Client: What is the starting design, and how does it sit on its target?

The target is molbindin, a bacterial molybdate/tungstate-binding protein: MNISARNLLSGKVTTVRKGAINSEVELSLDGGETIAAVITNASLEEMGIKEGMEAFALVKAPLVIIAKGNTGLKFSARNVLQGTVKKIAQGSVNAEISIQLQGSGIITSIITKGSVAAMALQEGDQVSAIFKASSVILAVKA

The starting design is a 72-residue minibinder: SEEEEEREEQLENLEENLRITANYHEDMVEYFQEGLANGEMTEAEIELLQEALEWQQEIMAQMMEMIEELAS

Modelled complex:
Amino acid sequence: MNISARNLLSGKVTTVRKGAINSEVELSLDGGETIAAVITNASLEEMGIKEGMEAFALVKAPLVIIAKGNTGLKFSARNVLQGTVKKIAQGSVNAEISIQLQGSGIITSIITKGSVAAMALQEGDQVSAIFKASSVILAVKA
Amino acid sequence: SEEEEEREEQLENLEENLRITANYHEDMVEYFQEGLANGEMTEAEIELLQEALEWQQEIMAQMMEMIEELAS
């Protein structure tokens, strides 16, 4: 199991909100989900990010927390994506949990094998994927 | 009332997820410590796991705050 596993989610930039030092960029995925990313204003300008552009969100799998259920809980985390457990790929120590989002997107988390058992996590379970906007790396085509 | 039932469901969900997150946080700490002792991790992997462990603590702290608010 590779703890460096990462997620690459394709979307379209729908919002850019400039702050004093950093900017928040929102991407819309094909299932209607929104991913928020926080980047520096310098990066925003260098990359030429504007509303309407295609962009990719990269998130490393260990930075994705899984919560069971969908109760409408509000975390201060900017990204809380609803989904269904699609696959549990257990290695010797860790497991990759693949979560099917509402569209075609799949987001993966890495947790321990002991945690899979303790959560009683199964394919078909409703879950939330929780990650920081600052943990999202944005990519655009050159 | 429907509002009380929703609040109780949210509280139960938070308490379950707090326990779950605490459990896998402890397991990831052990995994991290064993990897350090065995010399089996790159510097990048060490930084990633430290970031993941810190994020888990932040989320657990948020769950605890929400539990306090809902239980009050």
């Amino acid at each position: 199991m590779n703890i460096s596993a990462r997620n690459l989610l394709s979307g379209k930039v729908t919002t850019v909100r400039k702050g004093a030092i950093n900017s928040e960029v929102e991407l819309s995925l094909d299932g209607g989900e929104t991913i928020a990313a926080v980047i520096t204003n310098a990066s925003l300008e260098e990359m030429g990010i504007k509303e309407g552009m295609e962009a990719f969100a990269l998130v490393k799998a260990p930075l994705v927390i899984i919560a069971k259920g969908n109760t409408g809980l509000k975390f201060s985390a900017r990204n809380v994506l609803q989904g269904t457990v699609k696959k549990i790929a257990q290695g010797s120590v860790n497991a990759e949990i693949s979560i099917q989002l509402q569209g075609s997107g799949i987001i993966t988390s890495i947790i321990t094998k002991g945690s899979v058992a303790a959560m009683a996590l199964q394919e078909g379970d409703q879950v939330s994927a929780i990650f920081k906007a600052s943990s999202v790396i944005l990519a655009v085509k050159a | 009332s429907e509002e009380e039932e929703e609040r109780e469901e949210q509280l139960e969900n938070l308490e379950e997820n707090l326990r779950i997150t605490a459990n896998y946080h402890e397991d990831m700490v052990e995994y991290f410590q064993e990897g350090l002792a065995n010399g089996e991790m790159t510097e990048a992997e060490i930084e990633l796991l430290q970031e993941a462990l810190e994020w888990q603590q932040e989320i657990m702290a948020q769950m605890m705050e929400m539990i306090e608010e809902l239980a009050s």

Consultant: Every structure and outcome here is computed, with binding judged from predicted interfaces rather than measured. Two binder helices meet the target. On helix 1, N17 hydrogen-bonds to the backbone of target K68, I20 rests against K68 and M119, and Y31 covers I3 and V93. On helix 2, W55 lies in a largely hydrophobic patch around target I65, A77, I130 and F131, while M63 and M66 meet F75. Binder E58 forms a salt bridge with target K132, and Q62 hydrogen-bonds to S76. Each trial is compared with the incumbent, the best design so far.

Client: What is the impact of E45K+Q56I on binding strength?

Consultant: Predicted binding falls sharply. On helix 2, E45 touches target I3 and Q56 touches I65, but the variant has no reliable pose. Reversing a charge or putting a β-branched residue in the helix could be responsible; the trial cannot separate them.

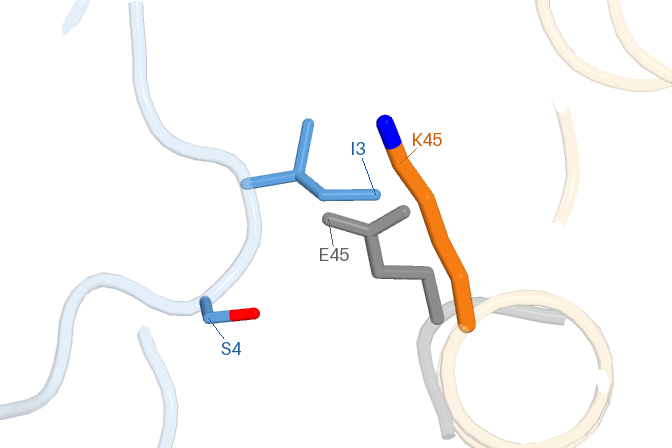
E45K, laid onto the earlier design's pose near target I3 and S4, with the old side chain gray, the new one orange and target residues blue. Throughout, dashed lines are the polar contacts of just the one model drawn; the description keeps to bonds found in a majority of the models.

Client: If the incumbent acquires I20M+M66I, which way does binding move?

Consultant: Far downward, most likely. I20 lies against target K68 and M119, and M66 against F75; afterward, the complex cannot be placed with confidence. Both substitutions stay hydrophobic, so shape may be the issue, at either site or both.

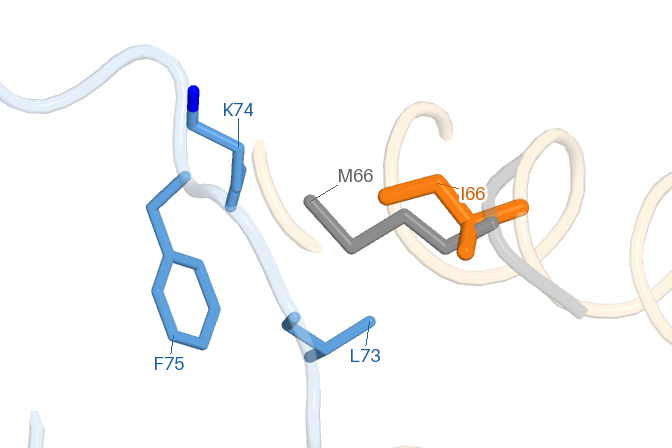
M66I beside target L73, K74 and F75.

Client: Would L48T be preferred over the incumbent?

Consultant: No, neither is predicted to bind better. On helix 2, L48 touches target K60, P62 and L63. Threonine gives up L63 but keeps the others and hydrogen-bonds to K60, perhaps an even trade. The starting design stays.

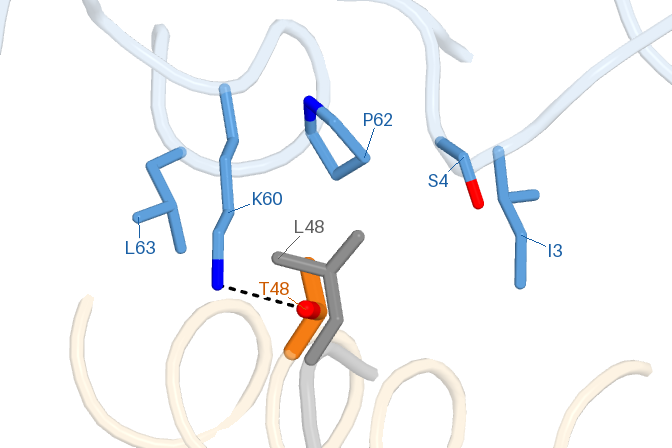
L48T with target I3, S4, K60, P62 and L63.

Client: What happens to binding with E45Y+E51S+I59M?

Consultant: It likely drops a long way. These helix 2 residues originally meet target I3, L63 and I65, respectively. The variant removes two negative charges and reshapes a hydrophobic contact, but with no dependable pose, I cannot single out a cause.

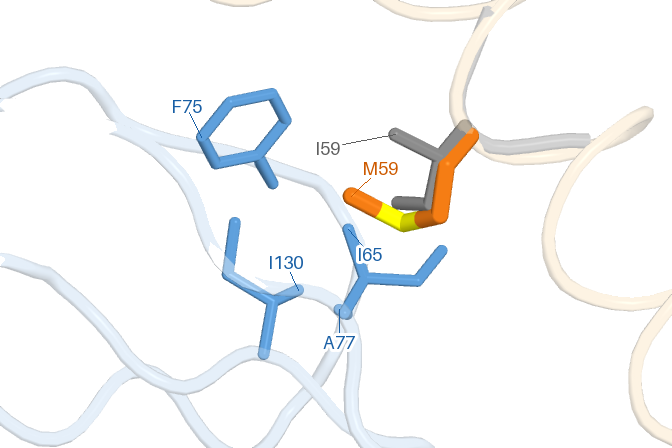
I59M, laid onto the earlier design's pose, with target I65, F75, A77 and I130.

Client: What's the verdict on L48F?

Consultant: Unfavourable, with much weaker predicted binding. Leucine's fit against target K60, P62 and L63 gives way to an uncertain pose. Since the smaller threonine is tolerated, a rigid aromatic ring is probably too bulky here.

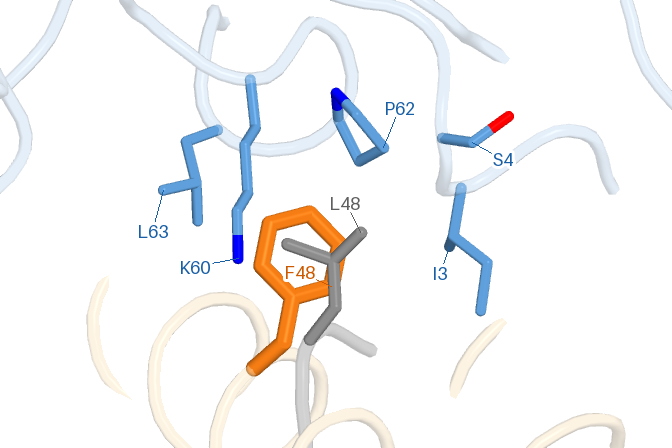
L48F with target I3, S4, K60, P62 and L63.

Client: How does N13K affect binding strength?

Consultant: Computed binding decreases steeply. N13, on helix 1, only grazes target T71, yet the lysine variant has no trustworthy pose. Repulsion from target K68 is conceivable, but that faint original contact does not explain so large an effect.

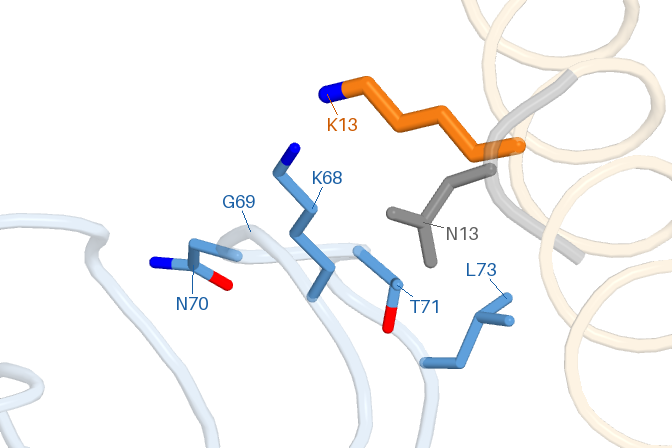
N13K near target K68, G69, N70, T71 and L73.

Client: Suppose the incumbent gains Y24Q+W55F. Which direction does binding go?

Consultant: Upward, most likely. On helix 1, Y24 only brushes the target, whereas Q24 settles against I111 and S115. F55 loses tryptophan's contact with target L63 and its backbone hydrogen bonds to L63 and I130, but retains I65, A77, I130, F131 and K132. Binder I59 also reaches target F75. Smaller side chains may let the helices seat better, though neither substitution can take sole credit. Both carry forward in the new incumbent.

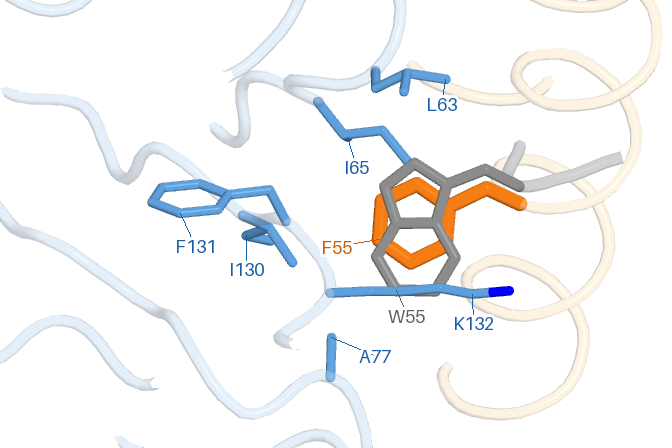
W55F among target L63, I65, A77, I130, F131 and K132.

Client: Would Q24L+L48I+F55L engage the target better than the incumbent?

Consultant: No, the incumbent is predicted to bind far better. Q24 meets target I111 and S115, L48 meets I3, K60, P62 and L63, and F55 fills the patch around I130. The variant yields no convincing pose. Losing a polar amide, shifting a branch point or removing the ring could each matter.

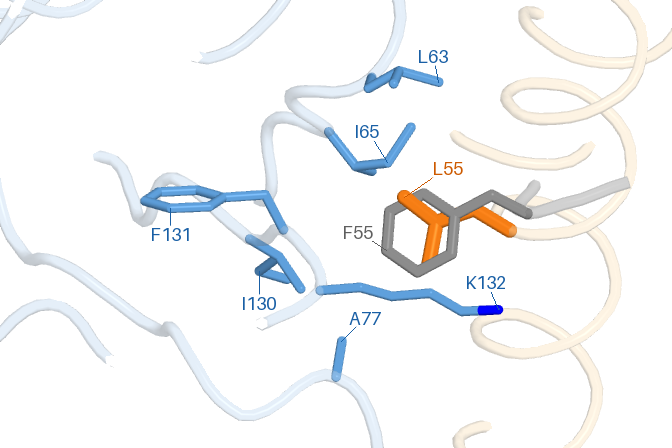
F55L among target L63, I65, A77, I130, F131 and K132.

Client: What becomes of binding with I20L?

Consultant: It likely stays put. Leucine keeps isoleucine's contacts with target K68 and M119 and adds A118, to no clear benefit. Either isomer seems to suit this surface, and I20 is retained.

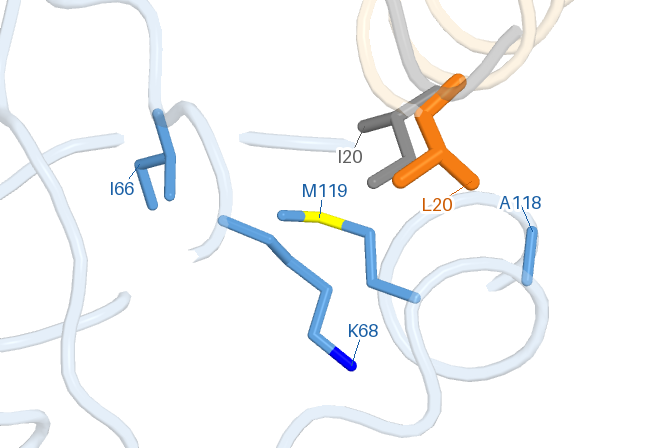
I20L with target I66, K68, A118 and M119.

Client: And the verdict on L14A+D27G+Q56H?

Consultant: Favourable: predicted binding improves. On helix 1, A14 only skims target L73, where leucine made firm contact, and G27 gives up aspartate's hydrogen bond to T112. H56 touches target I65, as glutamine did.

Elsewhere, binder N23 gains a backbone hydrogen bond to target S115 and contact with A118. Q24 now hydrogen-bonds to the backbone of target I66, while N13 loses a backbone bond to K68 that it makes in the incumbent. Trimming side chains may let helix 1 settle differently, offsetting glycine's usual cost in a helix. All three substitutions carry forward, their separate contributions unknown.

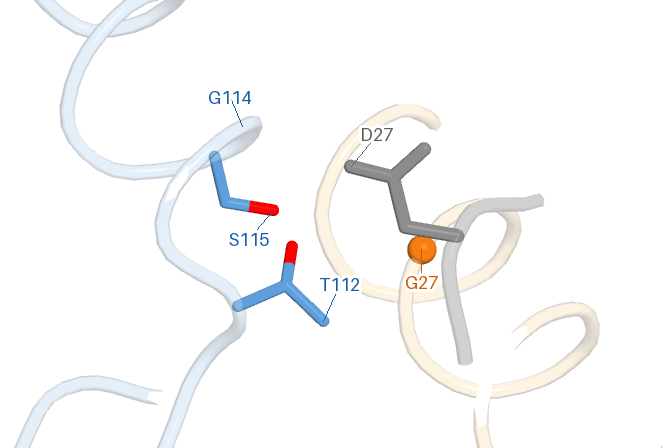
D27G beside target T112, G114 and S115.

Client: What impact does N23I have?

Consultant: Predicted binding strength increases. This helix 1 position keeps its backbone hydrogen bond to target S115 and its contact with A118, and isoleucine adds packing against S115 and M119. Binder Q62 also gains contact with target S76. A hydrophobic side chain plausibly suits the alanine and methionine surface better than an amide does. N23I joins the incumbent.

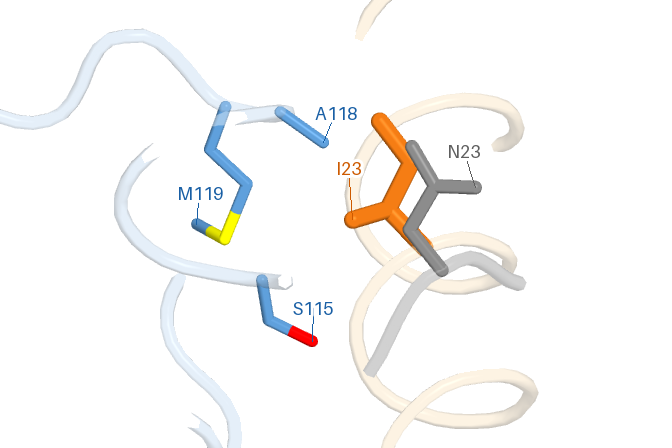
N23I against target S115, A118 and M119.

Client: If the incumbent picks up A44E, where does binding move?

Consultant: Probably nowhere. Neither alanine nor glutamate at this helix 2 position makes lasting contact with the target, so the added charge presumably faces solvent. A44 stays.

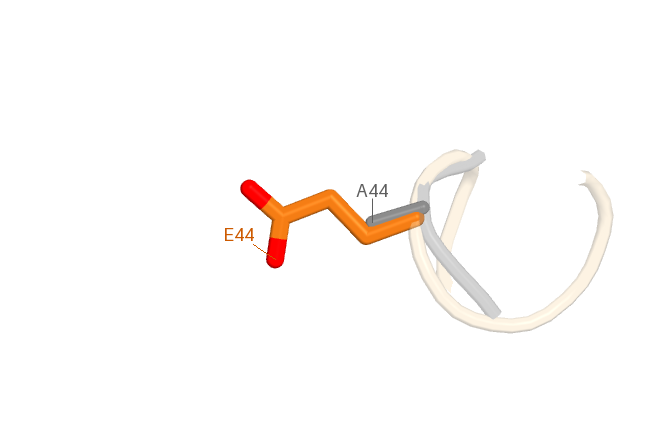
A44E, with no target residue close enough to be drawn.

Client: Would E12A+I20L+Y31N be preferred over the incumbent?

Consultant: No, the incumbent is expected to bind better. Position 12 stays clear of the target either way, and L20 keeps K68 and M119. Y31 covers target I3, V93 and N94, whereas N31 hydrogen-bonds to N94 and touches T112. Binder M41 also picks up target M1. The lost aromatic cover is a suspect, though this trial alone cannot establish that.

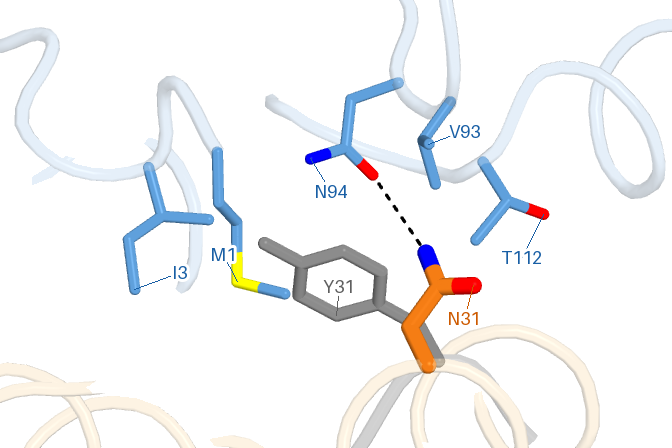
Y31N with target M1, I3, V93, N94 and T112.

Client: What happens with Y31N alone?

Consultant: Binding likely goes down, so this substitution is enough to do harm. Asparagine again hydrogen-bonds to target N94 but leaves I3 and V93. That bond apparently cannot repay the loss of a broad ring against hydrophobic side chains. Y31 stays.

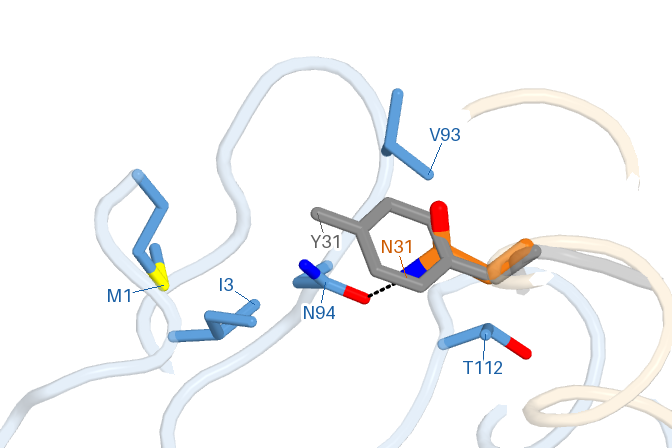
Y31N as a single substitution, near target M1, I3, V93, N94 and T112.

Client: What's the verdict on I20L+L48T?

Consultant: Neutral, with predicted binding about the same. L20 keeps target K68 and M119, while T48 keeps K60 and P62 but loses L63. Binder E51 gains a hydrogen bond to target S135, and A52 loses contact with P62. T48 makes no hydrogen bond to K60 this time, so its tolerance seems not to depend on one. Neither substitution is kept.

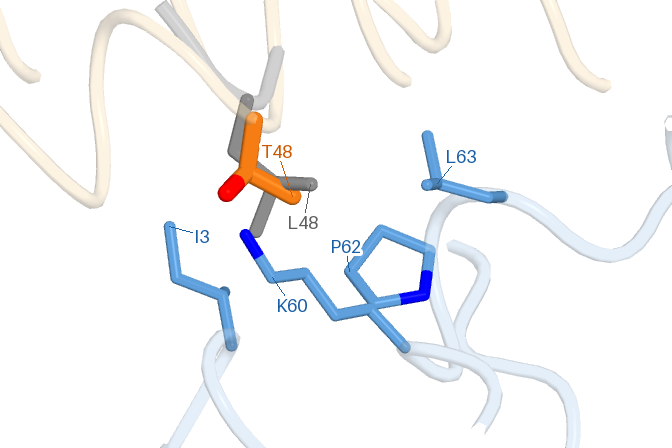
L48T with target I3, K60, P62 and L63.

Client: What is the impact of I23Y+F55L?

Consultant: Predicted binding strength decreases greatly. Y23 keeps the backbone hydrogen bond to target S115 and the contacts with A118 and M119, but no longer nestles against S115. L55 touches target L63, I65 and K132, losing A77, I130 and F131, and binder M66 loses F75. Leucine may underfill the patch that the ring occupies. Both trials containing F55L fare badly, but neither isolates it.

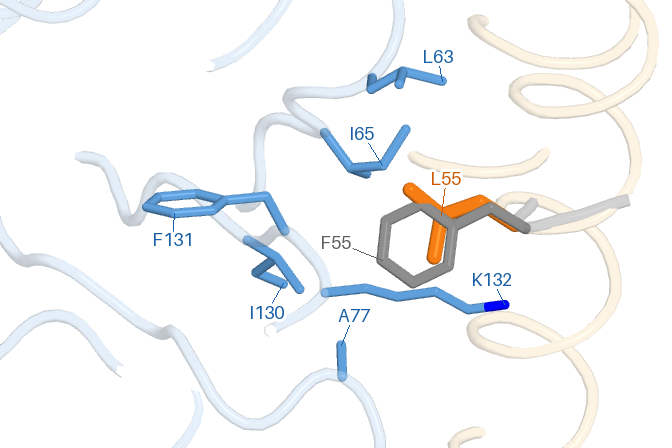
F55L with target L63, I65, A77, I130, F131 and K132.

Client: Which design comes out best overall?

Consultant: The one carrying L14A+N23I+Y24Q+D27G+W55F+Q56H. It has a confidently modelled interface and is predicted to bind far better than the starting design.

Its sequence is: SEEEEEREEQLENAEENLRITAIQHEGMVEYFQEGLANGEMTEAEIELLQEALEFHQEIMAQMMEMIEELAS

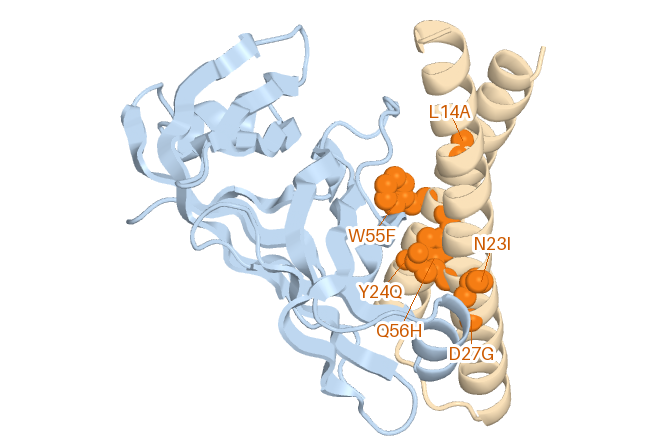
The whole final complex, with the target pale blue, the binder pale orange and side chains that differ from the start as orange spheres.

Client: What does this target want from a binder?

Consultant: The predictions favor well-fitted hydrophobic contacts supported by polar anchors. On helix 1, the clearest preferences are isoleucine over asparagine at 23, against target S115, A118 and M119, and tyrosine over asparagine at 31, covering I3 and V93. Position 20 accepts isoleucine or leucine. N17 and Q24 hydrogen-bond to the target backbone at K68 and I66. Small residues at 14 and 27 belong to the best design, though they are only tried together, alongside H56.

On helix 2, the models favor an aromatic residue at 55, phenylalanine in the best design, for the patch formed by target I65, A77, I130 and F131. Binder I59, M63 and M66 cover target F75, while E58 pairs with K132 and Q62 bonds to S76, although none of these is tested alone. Position 48 takes leucine or threonine, and 44 tolerates glutamate.

The predictions argue against phenylalanine at 48, lysine at 13 and asparagine at 31, and, less directly, against leucine at 55. Hydrophobicity alone does not appear sufficient for this target: the side chain's size and shape also have to fit.